# Tuning a nanobody against a cytoplasmic protein

The target was a cytoplasmic protein, or possibly one domain of it: MNHDVYPDHYLADILRETRTIAIVGASPKPERPSHRVMAFLLRKGYRVIPVNPGHAGRTILDQTVVARLADIDEPVDMVDVFRAAHALPALVDEILALPNPPKAIWGQLSVRDDKAAATAEAAGINVVMDRCPAIEYPRLIG

The binder began as this nanobody: QVQLQESGGGLVQAGGSLRLSCAASGNTDGAYYMGWYRQAPGKEREFVAAILDFGYTAYADSVKGRFTISRDNAKNTVYLQMNSLKPEDTAVYYCASDFELYWGQGTQVTVSS

Predicted starting complex, target first:
Amino acid sequence: MNHDVYPDHYLADILRETRTIAIVGASPKPERPSHRVMAFLLRKGYRVIPVNPGHAGRTILDQTVVARLADIDEPVDMVDVFRAAHALPALVDEILALPNPPKAIWGQLSVRDDKAAATAEAAGINVVMDRCPAIEYPRLIG
Amino acid sequence: QVQLQESGGGLVQAGGSLRLSCAASGNTDGAYYMGWYRQAPGKEREFVAAILDFGYTAYADSVKGRFTISRDNAKNTVYLQMNSLKPEDTAVYYCASDFELYWGQGTQVTVSS
Repeated sequence: MNHDVYPDHYLADILRETRTIAIVGASPKPERPSHRVMAFLLRKGYRVIPVNPGHAGRTILDQTVVARLADIDEPVDMVDVFRAAHALPALVDEILALPNPPKAIWGQLSVRDDKAAATAEAAGINVVMDRCPAIEYPRLIG
Repeated sequence: QVQLQESGGGLVQAGGSLRLSCAASGNTDGAYYMGWYRQAPGKEREFVAAILDFGYTAYADSVKGRFTISRDNAKNTVYLQMNSLKPEDTAVYYCASDFELYWGQGTQVTVSS
């Protein structure tokens, strides 16, 4: 699809259908965007699993941190990506190797790789890039 | 902890303009996200506009083209320029930071027909 512009319904349906979000690039530091977005998503009632190899086994916002996506042993509906855009192709390969891939990949602001998105979409995964769910949710859901 | 102070509300005729300000103080890291919301009597609080520290903006459909959000990062202040005001824009306008974690006290905007 064209990732320059998303229909509001596309974004809203993903947010409404999501229950469990894995945040790749989660941070224990309250000033970091991934921490602030995680706090927002928790307040909206999402189950949020922080992914950070350097903090595995510790907690961020009272949620146990896992080292890798493969360490999550429950269904994940969305992977929310706080990584450099150049890391997105390898992350998509990792996601596609999961026994139960998510229904959506959401790249944060400035996180975009159209080839990586096309790879994920060919496997039936919805992709959003260069957007923030903590901005889209108030605009689309309330 | 962040403190938010709104200003610039008042009474204005339909078709007129107002500019709201929201100054953030305390932990200035909390000014990464600044947003405007509004609540009319008997209604739910609703999103109006948001801006990030690097200039990304988002607007509710009801205000697109009429309202402009901007910020001065040096002052940790966000502005809402409201043009072509309508009676249905009448509400208490609230500033929020940190993706709705912190809220100001609100400023009343009243648009007379």

The site was mostly helical. One stretch of the target presented P33, V37 and F40 among the positively charged R36, R43 and K44. Another ran from R131 to R139 and included the nonpolar A134, I135 and P138, with the target's loop residue L109 nearby.

All structures and effects on binding described here were computed, and none was measured. Each variant was made from the template, meaning the best design up to that point. Residues are numbered sequentially along each chain, without an antibody numbering scheme.

## CDR3 and the tyrosine of CDR2

F99W, in the nanobody's third binding loop (CDR3), was strongly disfavored by the calculation. F99 had nestled among target residues R36, V37, F40, C132 and A134, with a backbone hydrogen bond to target R43. Tryptophan kept the aromatic character, but the variant could not be placed reliably on the target. Its larger double ring may not have fitted the space.

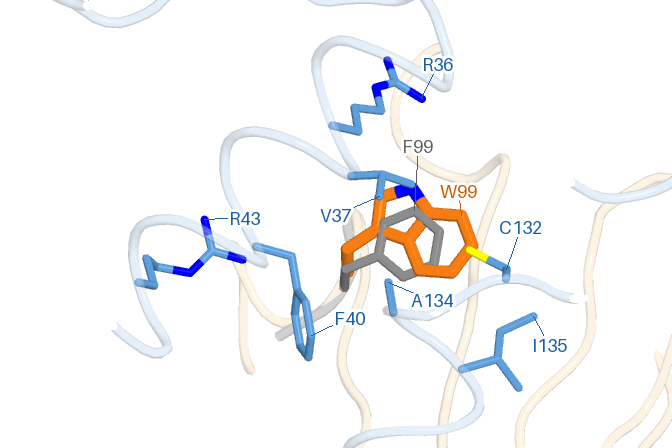
F99W, with the old side chain in gray, the new one in orange and target residues, including R36, V37, F40 and A134, in blue. Only one of the repeated predictions is pictured each time, with dashes for its possible hydrogen bonds; the text goes by what most predictions agree on, which may be fewer bonds.

F99I was predicted to weaken binding greatly. No dependable binding arrangement emerged to replace the phenylalanine's contacts. Isoleucine is hydrophobic but short and branched, which suggested that shape mattered here as well as greasiness.

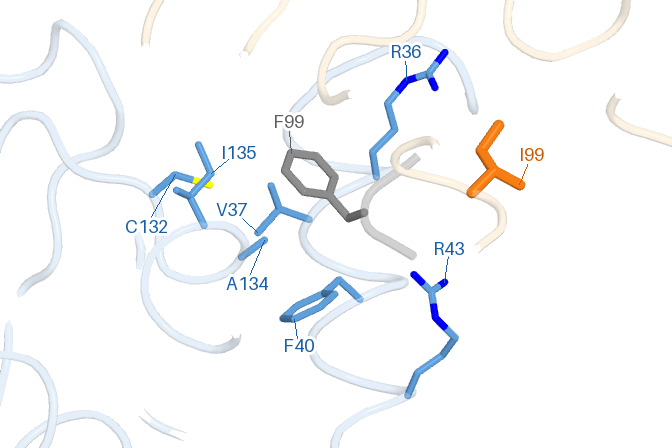
F99I laid onto the template's pose, with target R36, V37, F40 and A134.

Next door in CDR3, E100S was heavily disfavored. The glutamate had rested against target F40 and formed a salt bridge with target K44. Serine has neither the reach nor the charge to do the same, a plausible reason why the nanobody's position became uncertain.

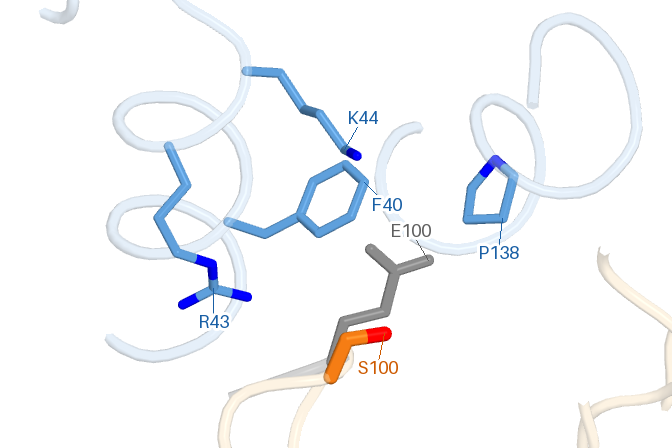
E100S beside target F40, R43, K44 and P138.

The calculation strongly disfavored Y56I, in CDR2. The tyrosine had lain against target L109 and I135, and with isoleucine there was no convincing model of the complex. A broad ring may cover those two aliphatic side chains better than a compact branch can.

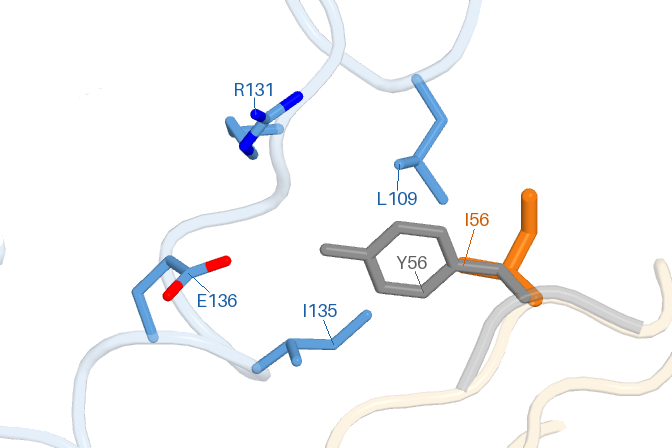
Y56I with target L109, R131, I135 and E136.

Back in CDR3, D98W brought a large predicted weakening of binding. D98 had made a salt bridge with target R36 and a backbone hydrogen bond to target R43. Tryptophan removed the negative charge and added bulk, either of which could explain why the variant found no reliable placement.

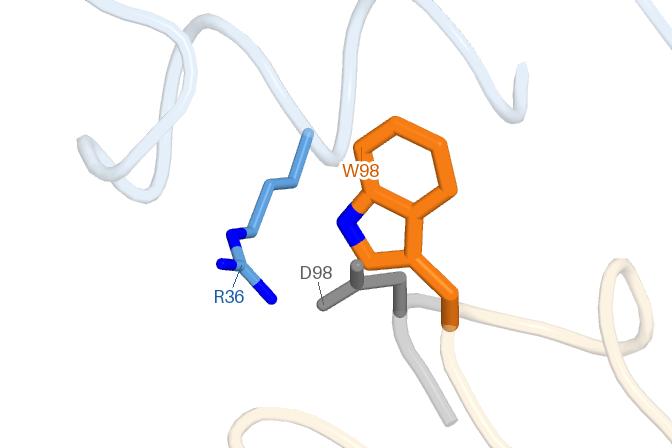
D98W next to target R36.

Y56E, in CDR2, was sharply disfavored. It put a carboxylate where the ring had met target L109 and I135, and the binding geometry was left in doubt. Those nonpolar side chains offer a charge little compensation for leaving water. Like isoleucine, glutamate also lacked the ring that this patch seemed to prefer.

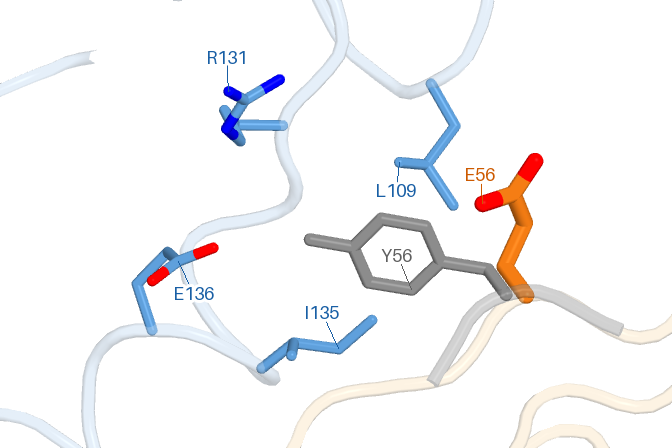
Y56E near target L109, R131, I135 and E136.

The double CDR3 replacement D98S/F99V was predicted to weaken binding. The nanobody adopted a different pose, in which S98 only grazed target G142 and V99 had no consistent partner. The salt bridge from position 98 and the packing at 99 were both gone, although the effect could not be divided between the two replacements.

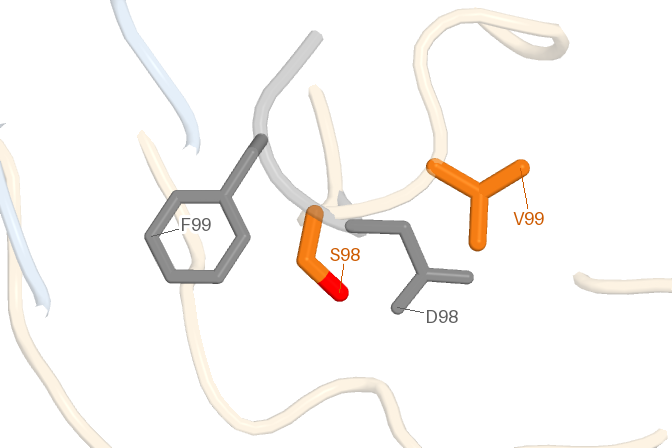
D98S/F99V with the template laid onto the new pose and no target residue close enough to be drawn.

## CDR2 and position 101

L52F, in CDR2, was strongly disfavored by the calculation. Leucine had touched target I135, while phenylalanine reached both I135 and L109 on the target. The contacts did not explain the result, a reminder that touching more residues need not improve a design.

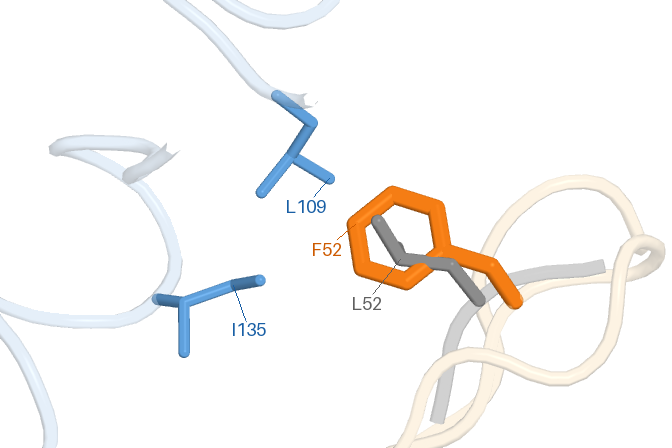
L52F with target L109 and I135.

Predicted binding fell steeply with L101I, in CDR3. Leucine had leaned on target R43, whereas its isomer gave no trustworthy pose. Isoleucine branches closer to the backbone, which may have disturbed the shape of the loop.

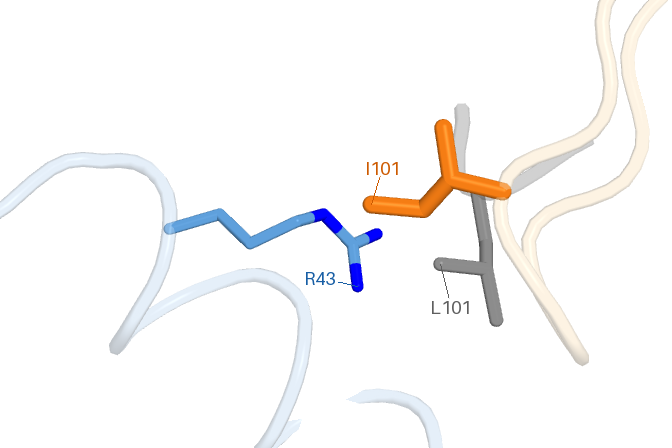
L101I laid onto the template's pose, beside target R43.

F54P/L101M, spanning CDR2 and CDR3, was favored by the calculation and became the template. Proline gave up the contact that F54 had made with target L109, while methionine maintained the packing against target R43. A flexible, unbranched chain might follow an arginine's long stem more easily, but this variant alone could not assign the gain to either replacement.

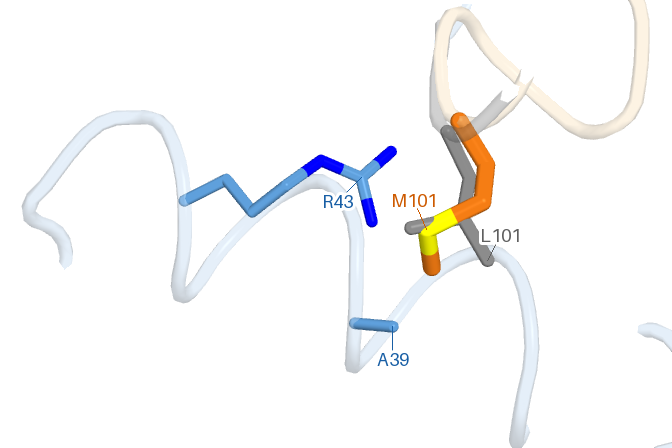
L101M with target A39 and R43.

## CDR3 along the target's basic helix

A58I/E100W was predicted to weaken binding substantially. A58, in CDR2, had only brushed target I135, while E100 had contacted target F40 and paired with target K44. With both side chains enlarged, the complex could not be modelled with confidence. Crowding or the loss of the acid could have been responsible, the latter in keeping with E100S.

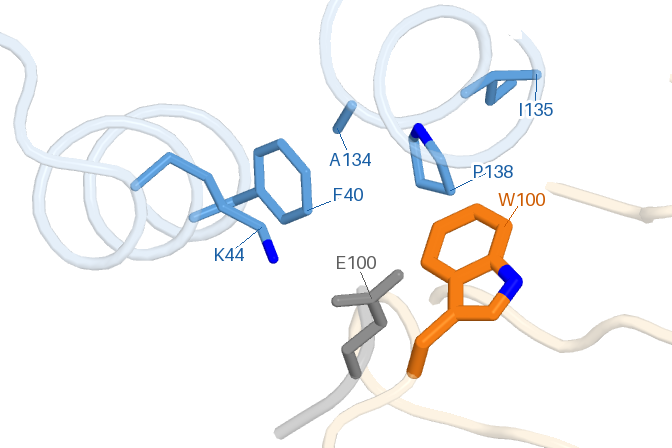
E100W among target F40, K44, A134, I135 and P138.

The calculation heavily disfavored D98V. Valine could not preserve the aspartate's salt bridge to target R36, and the nanobody had no well-defined placement. Because valine is far smaller than tryptophan, the missing charge now looked a likelier common cause than bulk.

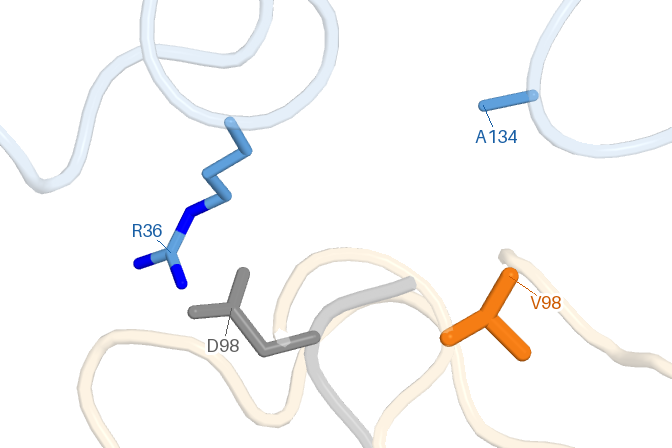
D98V laid onto the template's pose, with target R36 and A134.

F99L weakened predicted binding. Leucine retained the contacts with target R36, V37, F40 and A134, along with the backbone hydrogen bond to target R43. It no longer reached target C132, however, and the nanobody's M101 lost its packing against target R43. Leucine appeared to be only a partial substitute for the flat ring.

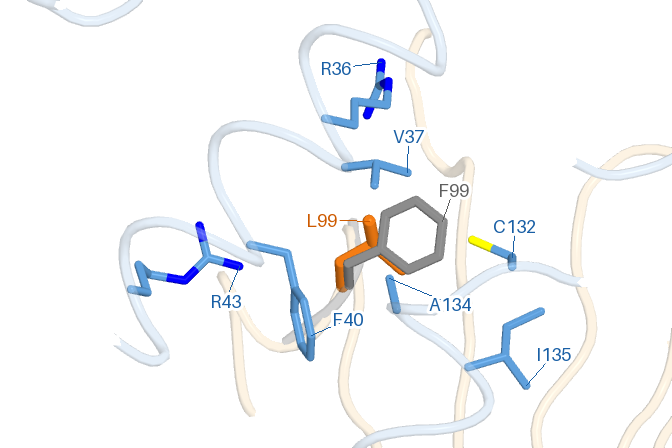
F99L among target R36, V37, F40, R43, C132 and A134.

M101R was predicted to strengthen binding, and it joined P54 in the template. Methionine had packed against target R43, whereas the new arginine made only glancing contact with it. These contacts did not account for the gain, and charge alone would have argued against placing one arginine near another. Arginine does share methionine's long, flexible stem, which may have suited the loop.

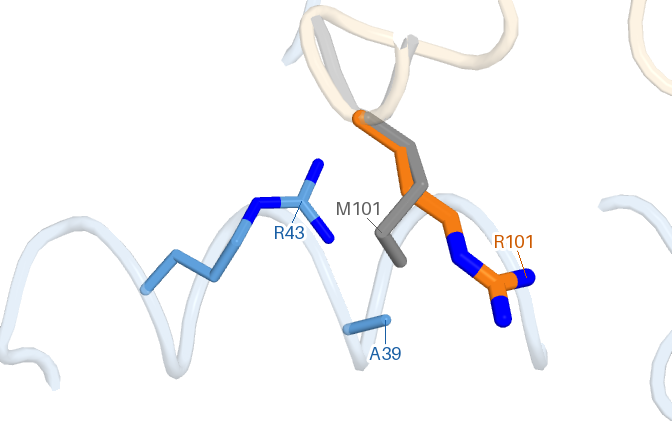
M101R beside target A39 and R43.

On this template, D98I was strongly disfavored. The salt bridge to target R36 was no longer possible, and no reliable pose was found. As with tryptophan and valine, a hydrophobic side chain apparently could not make up for the lost acid.

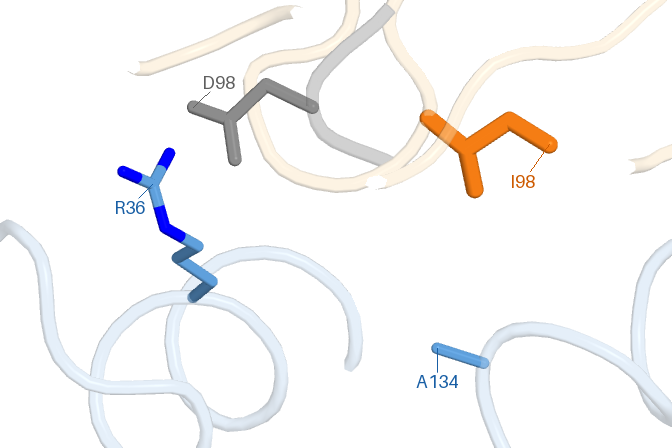
D98I laid onto the template's pose, near target R36 and A134.

A large predicted loss of binding followed F99E. Glutamate formed its own salt bridge with target R36, still touched target F40 and A134, and kept the backbone hydrogen bond to target R43, but it lost target V37. Elsewhere, the nanobody's Y33 gained packing against target A134 and a hydrogen bond to its backbone. Meanwhile, target R36 lost both its salt bridge with nanobody D98 and its hydrogen bond with the backbone of nanobody D29. The new acid seemed to compete for an arginine that was already well paired, while bringing charge into a largely nonpolar spot.

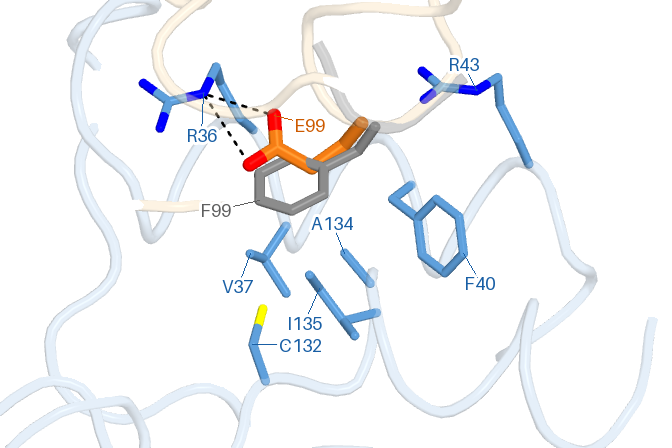
F99E with target R36, V37, F40, R43 and A134.

## CDR1 and CDR2 beside target L109 and I135

P54F, which restored the original CDR2 residue, was favored by the calculation and carried into the template. Proline had made no lasting contact, and the returning phenylalanine only skimmed target L109. So light a touch explained little, though releasing proline's constraint on the backbone may have helped. The result also hinted that the earlier gain from F54P/L101M had come from methionine, although L101M was never tried alone.

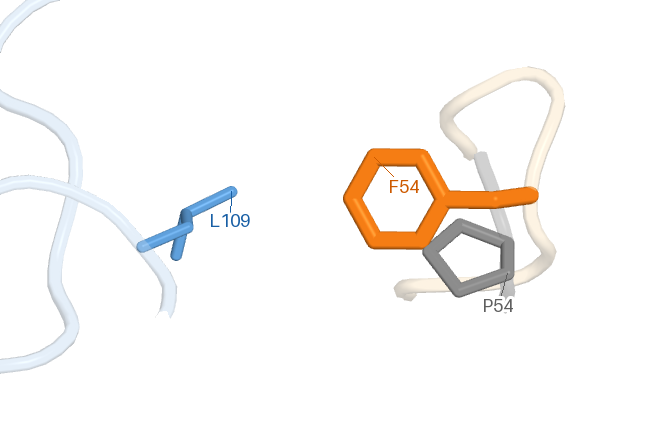
P54F beside target L109.

Y33K/Y59R was predicted to weaken binding severely. Y33, in CDR1, had rested on target I135, and Y59, in CDR2, had lightly touched target R139. The variant could not be positioned with any certainty. Lysine beside a nonpolar residue and arginine beside a like charge were both possible causes, and the pair did not distinguish them.

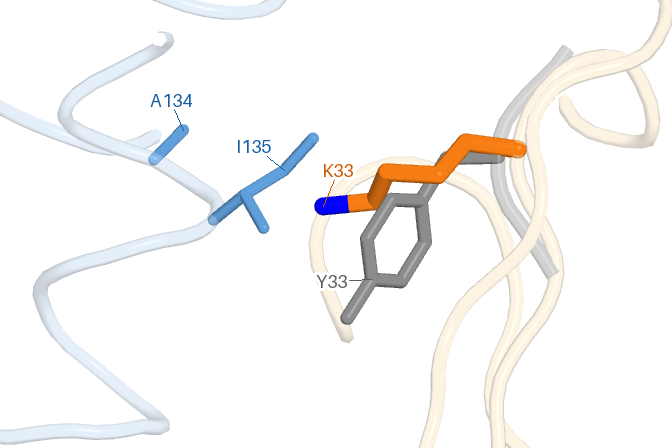
Y33K laid onto the template's pose, with target A134 and I135.

## The interface as a whole

The best design overall was the template that emerged from P54F: QVQLQESGGGLVQAGGSLRLSCAASGNTDGAYYMGWYRQAPGKEREFVAAILDFGYTAYADSVKGRFTISRDNAKNTVYLQMNSLKPEDTAVYYCASDFERYWGQGTQVTVSS

With position 54 restored, it differed from the starting nanobody only by L101R. It was nevertheless strongly favored over the start, and its interface was predicted with confidence. In this model, R101 packed against target R43.

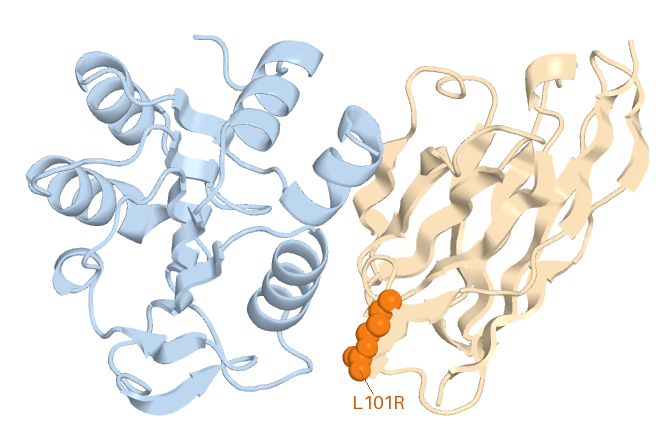
The whole final complex, with the target in pale blue, the binder in pale orange and the L101R side chain as orange spheres.

For this target, the predictions favored a CDR3 with a phenylalanine between two acids. The nanobody's F99 sat among target R36, V37, F40 and A134, while its D98 and E100 paired with target R36 and K44, respectively. Every variant that altered one of these three was disfavored. Position 101 had room for improvement, with arginine preferred to methionine and leucine, and isoleucine strongly disfavored.

Around target L109 and I135, the predictions favored keeping the nanobody's aromatic Y56 and aliphatic L52, phenylalanine over proline at 54, and probably Y33, which was changed only as part of a pair. The nanobody's D29 and Y32 also contacted target R36, and its framework F47 met target P138 and R139, but these positions went untested. By the calculation, the changes to avoid were removing either CDR3 acid, reshaping the ring at 99, enlarging L52 to phenylalanine, and putting a charge where an aromatic ring covered nonpolar target surface.